The target is a bacterial dinitrogenase iron-molybdenum cofactor biosynthesis domain-containing protein.

Target sequence: MKIFIAGKGKSLNEMVDDRFARCGYFVTYDTEKRDIVSFEENPYKEGTGGVGVKVANYIINNGFEAAIGPEPGPNSANILKEAGIKVYVFHGHIQDAVESFLKENEK

Starting antibody Fv, with heavy and light chains each numbered sequentially: VH: EVQLQQSGTVLARPGASVKMSCEASGYTFTNYRMHWLKKRPGQGLEWIGTIDPYYDSISYNQRFKGKAKLTAVTSTSTAYMELSSLTNEDSAVYYCTRSRDENDDDATMEYWGQGTTLTVSS VL: DIQMTQTTSSLSASLGDRVTISCRASQDIGNALTWYQQKPDGTVKLLIYYANKLQSGVPSRFSGSGSGTDYSLTISNLEQEDVANYFCQQTYSDDLTFGGGTKLEIK

This is the structural model for those sequences.
Amino acid sequence: MKIFIAGKGKSLNEMVDDRFARCGYFVTYDTEKRDIVSFEENPYKEGTGGVGVKVANYIINNGFEAAIGPEPGPNSANILKEAGIKVYVFHGHIQDAVESFLKENEK
Amino acid sequence: EVQLQQSGTVLARPGASVKMSCEASGYTFTNYRMHWLKKRPGQGLEWIGTIDPYYDSISYNQRFKGKAKLTAVTSTSTAYMELSSLTNEDSAVYYCTRSRDENDDDATMEYWGQGTTLTVSS
Amino acid sequence: DIQMTQTTSSLSASLGDRVTISCRASQDIGNALTWYQQKPDGTVKLLIYYANKLQSGVPSRFSGSGSGTDYSLTISNLEQEDVANYFCQQTYSDDLTFGGGTKLEIK
């Protein structure tokens, strides 16, 4: 499954960002490959309005099944909830966020 | 307690420039976006621009590019707006506002300054 | 720009009444709609965000509704302290725009 991570930078040693929809980087983790498959700079992070809507739609349209980040803002939180995409709130390094997610979601 | 304290009333002549301030307190200045708005009598509010000190970025309404210049001084938690080449159309009340929270993903404005009145007269 | 229209510029009502204030957008704004109250002394308070979410500390007699292009603010059990100008804002686009306001008076 594909997991979205709201990242501050483009390595596993970087932090999960303090902002969800305005995070620095969109990080894609694949649980089957057990690897980060991409780091993409967030094109919406400096937008004035509609940022939560745009990022939530990005998450939905790219087939992510869950998200990891800080507490999402109200627009992204509501849109992701309606789409059945759970947001796992985490503060710390991206590597640790992935490990925590995998432990919580083991069979 | 969050407060936005704006500078006092300004009287100016056409062609001059004015710089007004918005001093923020009660929160971590660099964590929140700050907006500037214009209100003329009998008209709705107009958005002038936004400072996001988290990314050191400024966005302007196209209609105010060249008219308004936004800056901020993090050490004093103060945002500034300079208006240049003043005309009668610049006579208005100007507000600074702060975004709702750190995870704010739109432009909802939770805290508002008291407003600065600018009067431009010949 | 997305135009926001409040066709009613002023409204008179009695204490205890239920009043509804309308706001229309020139295009679908995906519930990215905020309501503000400006008291006669000039102070502005956030009432409603994301079309229908009540801001903390705002009395429950205030409510928001609508979707797409048509939105409403309802004030139930009108009180003297509700004398104010009420205006909407879209937060969907990067070019923020506001409604012209509706002044509420008690007769």

All structures and effects on binding described here come from computer modelling, not from measurement.

## Candidate 1

Heavy D105→M / light Y50→Q makes predicted binding far weaker. Originally, heavy D105 in CDR-H3 hydrogen-bonds to target V51, G52, N75 and S76, while light Y50 in CDR-L2 rests against target N75 and N78. Methionine cannot reproduce a carboxylate's hydrogen bonds, a plausible cost, but the mutant cannot be placed reliably on the target and neither mutation is tested alone.

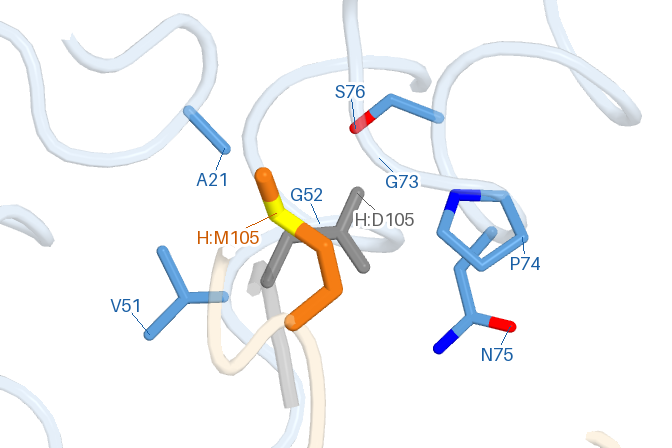
Heavy D105→M near target G52, N75 and S76, with the old side chain gray, the new one orange and target residues blue. The close-ups each come from a single predicted structure, whose polar contacts are dashed; the text counts only contacts that most of the models share.

## Candidate 2

Light A32→S / T91→S gives a better predicted binder, and both mutations are kept. Light 32 in CDR-L1, previously without a stable contact, now grazes target V53. Light 91 in CDR-L3 retains its backbone hydrogen bond to target G50, and heavy N103 gains one to target R22. The serines may help the loops settle, though their contributions cannot be separated.

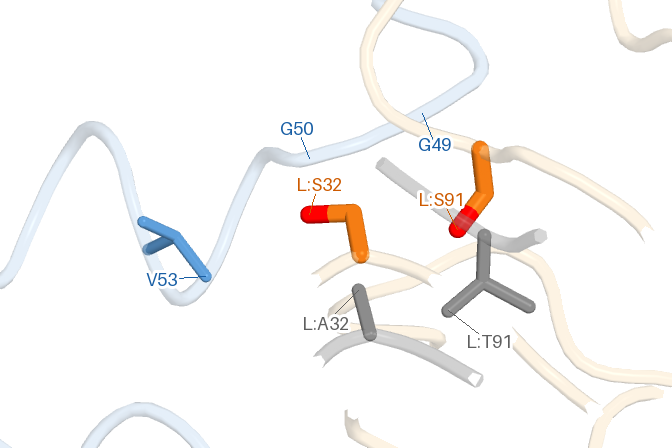
Light A32→S / T91→S with target G49, G50 and V53.

## Candidate 3

With heavy D105→T / light S93→A, predicted binding is much weaker than for the best design so far. Threonine loses the aspartate's backbone hydrogen bonds to target V51 and G52, and light 93 loses a faint contact with target G49. Bonds to target D17 and R19 also disappear, despite new contacts elsewhere. A branched side chain at heavy 105 may fit this glycine-rich site poorly.

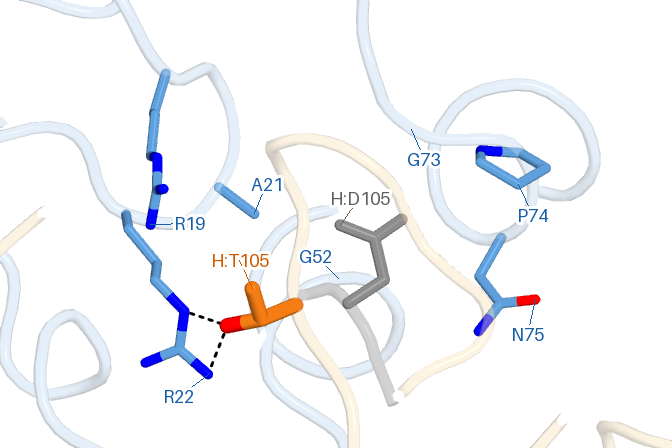
Heavy D105→T with target R22, G52, G73 and N75.

## Candidate 4

Heavy E102→K / light D94→E strengthens predicted binding and becomes the best design so far. Heavy 102 in CDR-H3 bonds through its backbone to target R19 both before and after. In CDR-L3, light E94 still hydrogen-bonds to target T48 and forms a salt bridge with target K54, which the aspartate makes in the starting design but not in candidate 2. Glutamate's longer reach may help, although either mutation could account for the gain.

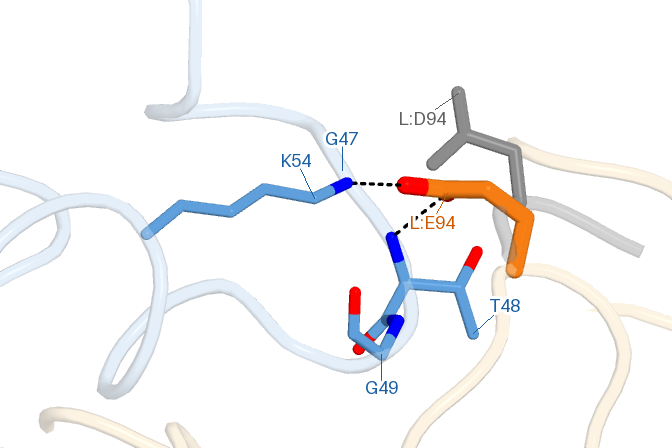
Light D94→E with target G47, T48, G49 and K54.

## Candidate 5

Heavy Y55→Q / light Y92→V is a poorer predicted binder. Heavy Y55 in CDR-H2 hydrogen-bonds to the target backbone at R22 and G24 while lying against K45 and E46; glutamine engages only K45. Light V92 also loses the backbone bond to target G50. Tyrosine seems suited to bridging two target loops from heavy 55, but either loss could matter.

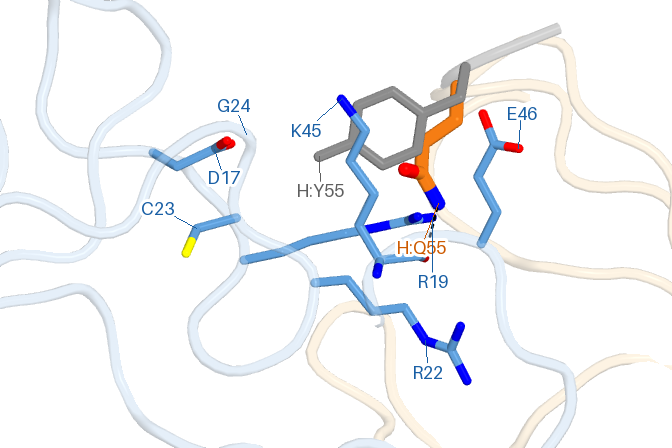
Heavy Y55→Q with target R22, G24, K45 and E46.

## Candidate 6

Light S91→N alone leaves predicted binding far weaker. Its backbone bond to target G50 survives, yet heavy N31, Y55 and N103 lose hydrogen bonds to target R19, G24 and F20, respectively. Since serine and threonine are both accommodated here, the longer amide may shift how the antibody sits.

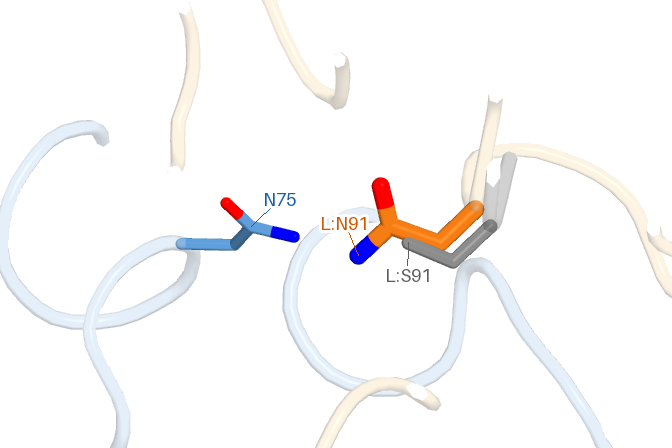
Light S91→N with target N75.

## Candidate 7

Light Y92→L yields stronger predicted binding and is carried forward. Leucine keeps tyrosine's backbone hydrogen bond to target G50, and nearby light E94 now lies against target G47. A less bulky hydrophobic side chain may let CDR-L3 follow the target's glycine-rich loop more closely.

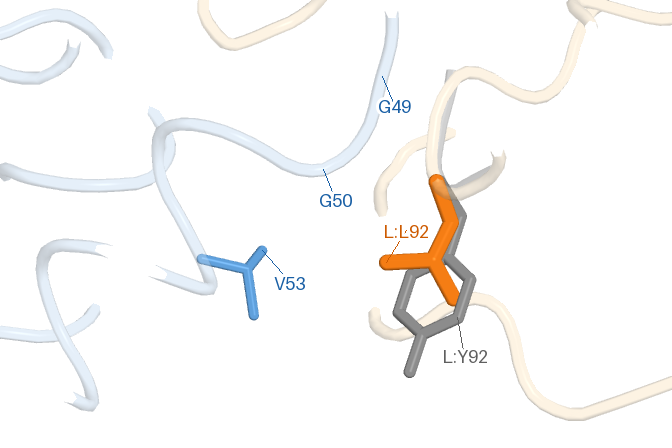
Light Y92→L with target G49, G50 and V53.

## Candidate 8

Heavy Y54→Q / S57→V, both in CDR-H2, produces a far poorer predicted binder. Heavy Y54 hydrogen-bonds to target D17 and covers D17 and R19, whereas glutamine finds no lasting contact. Heavy 57 touches target E46 either way, but neighbouring heavy Y55 loses its bonds to target R22 and G24. Removing the ring plausibly unsettles the loop, though valine may contribute.

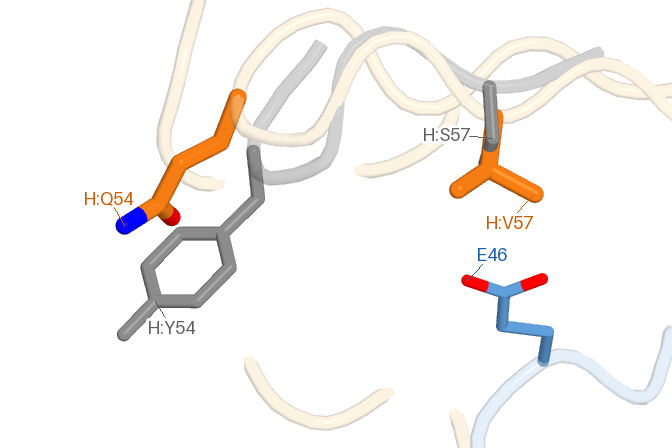
Heavy Y54→Q / S57→V with target E46, the old binder superimposed on the new pose.

## Candidate 9

Predicted binding is far weaker after heavy D105→A / D106→W. In the best design so far, heavy D105 nestles against target G52 and G73 and hydrogen-bonds to N75 and S76, while heavy D106 rests on target P74. Aspartate is well suited to the start of a helix, where backbone NH groups are exposed, and alanine offers them no side-chain acceptor. That explanation is tentative, because the mutant's placement is too uncertain to assign contacts.

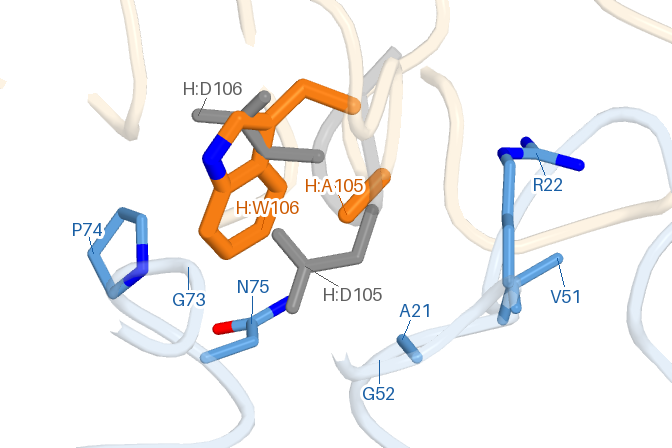
Heavy D105→A / D106→W with target G52, G73, P74 and N75.

## Candidate 10

Heavy S57→A / R100→K weakens predicted binding. Alanine preserves the contact with target E46, while lysine in CDR-H3 gives up arginine's marginal contact with target P74. Target N75 now hydrogen-bonds to heavy D106 instead of the heavy D105 backbone, and heavy S59 gains a bond to target T48. These exchanges do not clearly explain the decline.

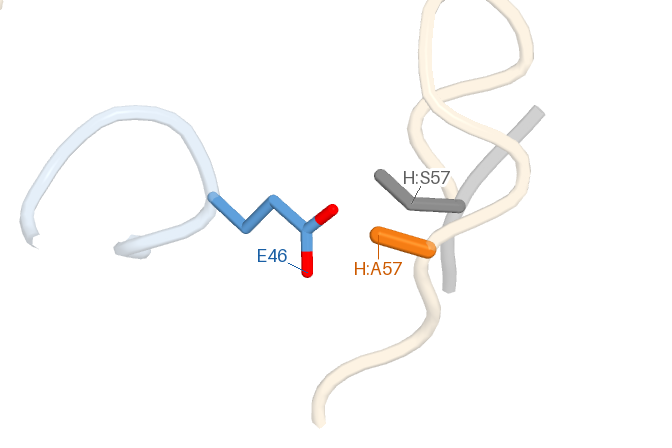
Heavy S57→A with target E46.

## Candidate 11

Heavy R33→K, in CDR-H1, is a much poorer predicted binder. Both side chains lie against the like-charged target R22 and hydrogen-bond to the backbone of target G47. The differences arise nearby: among other shifts, heavy D104 loses its backbone bond to target R22 and heavy Y55 its bond to target G24. Arginine's flat guanidinium group may organize these loops in a way that charge alone cannot.

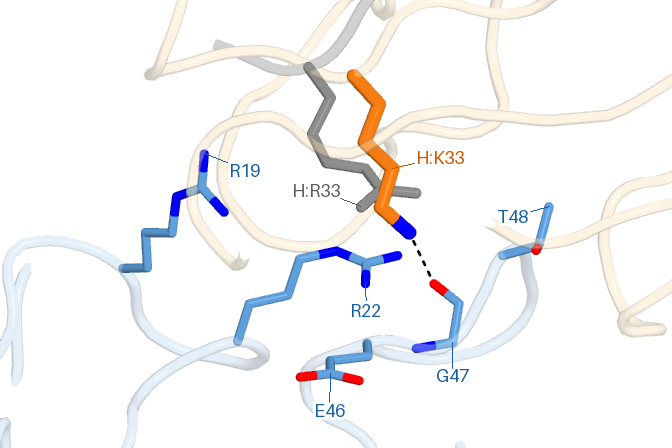
Heavy R33→K with target R22, G47 and T48.

## Candidate 12

With heavy D52→E in CDR-H2, predicted binding is weaker. Aspartate forms a salt bridge with target R19, but glutamate holds no consistent contact, and heavy Y54, Y55 and D105 each lose a hydrogen bond. The charge is unchanged, so the extra methylene probably puts the carboxylate out of position.

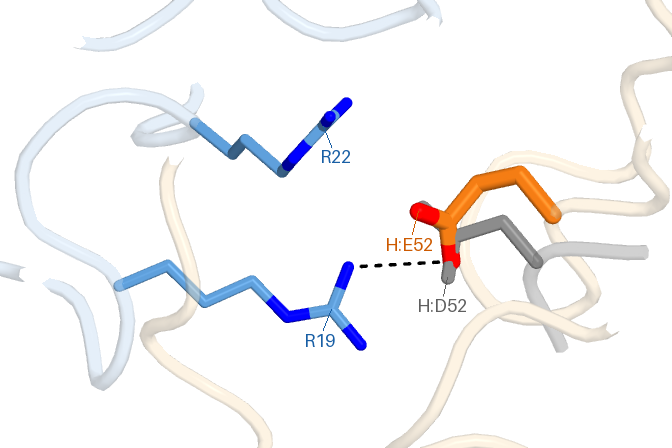
Heavy D52→E with target R19 and R22.

## Candidate 13

Heavy D106→H / light L92→N sharply weakens predicted binding. Histidine trades packing against target P74 for a hydrogen bond to N75, which loses its bond to the heavy D105 backbone. Light N92 only skims target G49 and G50, without leucine's backbone bond. Both CDR3 loops appear disturbed, so the cost cannot be assigned to one mutation.

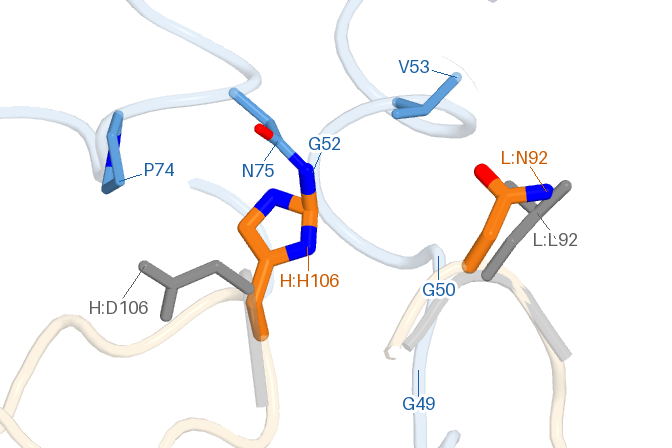
Heavy D106→H / light L92→N with target G49, G50, P74 and N75.

## Candidate 14

The pair heavy T50→V / light Y50→F makes a poorer predicted binder. Heavy 50 in CDR-H2 still brushes target T48, and the ring at light 50 still lies against target N75 and N78. Each mutation removes a hydroxyl, but the contacts leave the result unexplained.

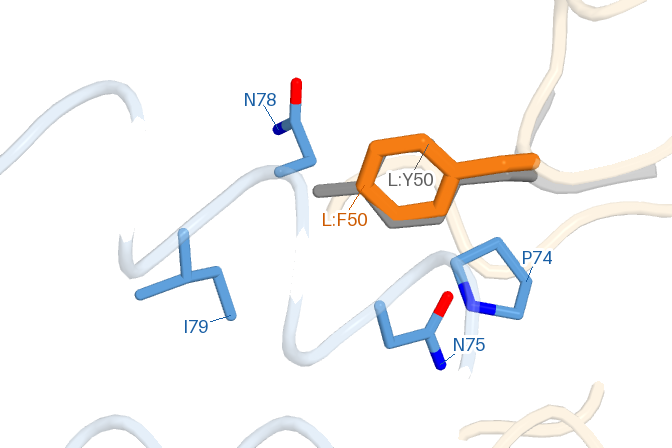
Light Y50→F with target P74, N75, N78 and I79.

## Candidate 15

After light S93→R, predicted binding is much weaker. Serine's backbone hydrogen bond to target G49 fades to a glancing contact, and heavy D105 loses its bond to target N75, although light Y50 gains one to target N78. The large, charged side chain may keep CDR-L3 from pairing closely with the target backbone.

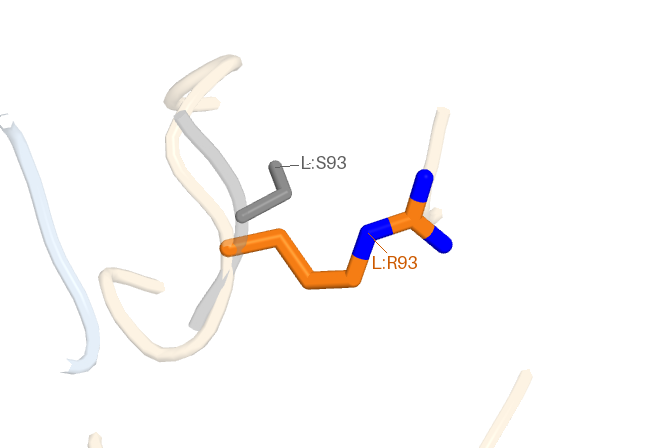
Light S93→R, with no target residue near enough to be drawn.

## Candidate 16

Heavy R100→I / light L96→T is a far poorer predicted binder. Heavy 100 stays in faint contact with target P74, but light 96 in CDR-L3 no longer rests against target T48. Hydrogen bonds to target G24, G50 and N75 also vanish, despite new packing elsewhere. The shorter, more polar threonine may leave target T48 unsupported, though its effect is not isolated.

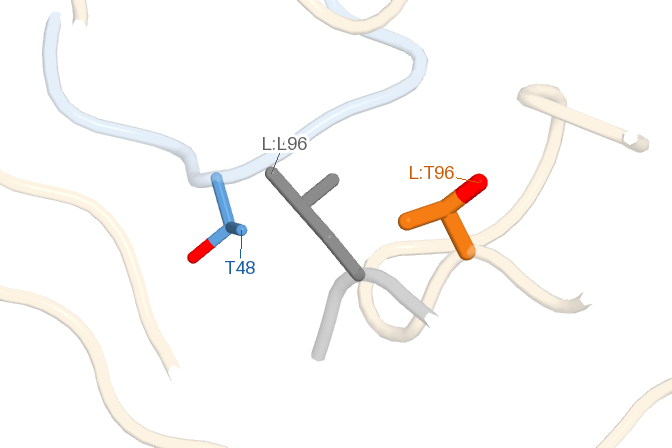
Light L96→T with target T48.

## Candidate 17

Heavy Y55→H / light L92→G gives far weaker predicted binding. Histidine keeps the bond to the target R22 backbone but loses target G24, K45 and E46, and the salt bridge from heavy D52 to target R19 breaks. Light G92 loses its backbone bond to target G50. Shorter reach at one site and added flexibility at the other may both contribute.

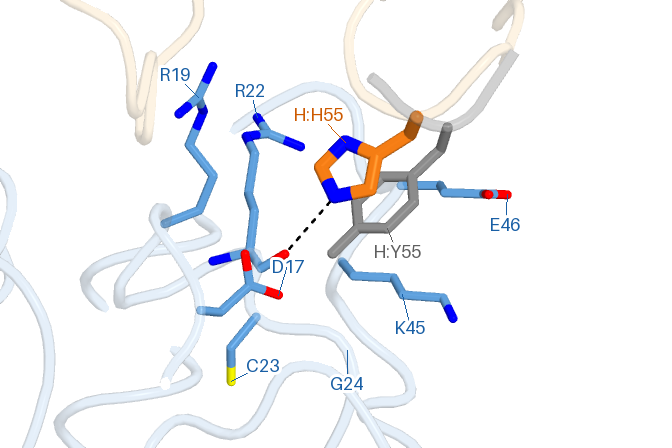
Heavy Y55→H with target R22, G24, K45 and E46.

## The resulting design

Candidate 7 is the best overall, with far stronger predicted binding than the starting design. It carries heavy E102→K and light A32→S / T91→S / Y92→L / D94→E.

Its sequence: VH: EVQLQQSGTVLARPGASVKMSCEASGYTFTNYRMHWLKKRPGQGLEWIGTIDPYYDSISYNQRFKGKAKLTAVTSTSTAYMELSSLTNEDSAVYYCTRSRDKNDDDATMEYWGQGTTLTVSS VL: DIQMTQTTSSLSASLGDRVTISCRASQDIGNSLTWYQQKPDGTVKLLIYYANKLQSGVPSRFSGSGSGTDYSLTISNLEQEDVANYFCQQSLSEDLTFGGGTKLEIK

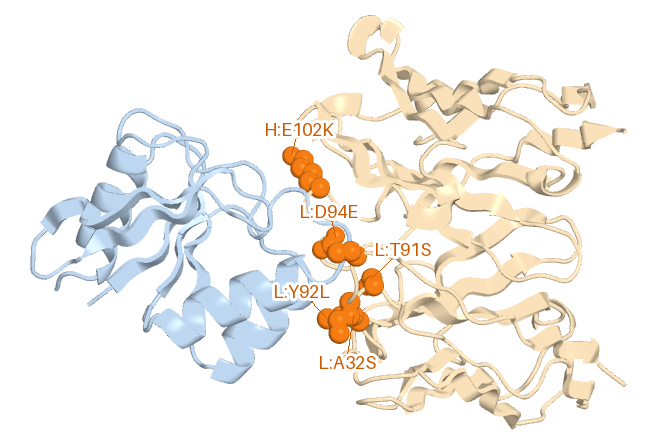
The final complex, with the target pale blue, the binder pale orange and side chains that differ from the start as orange spheres.

## What the target wants

On the heavy chain, the predictions favor precise side-chain geometry: arginine at 33 beside target R22, and aspartate at 52 facing target R19. Even substitutions that preserve charge are disfavored at both. Paired mutations also point to keeping tyrosines at heavy 54 and 55, which combine packing with hydrogen bonds, and aspartates at heavy 105 and 106, near the target helix that begins at P74.

On the light chain, the predictions favor a CDR-L3 that lies close along target G47 to G50. That means small serines at light 91 and 93, leucine at 92 and, less certainly, glutamate at 94 to reach target K54 and leucine at 96 against target T48. They argue against enlarging light 91 or 93, replacing the CDR-H2 tyrosines, or removing the carboxylate at heavy 105.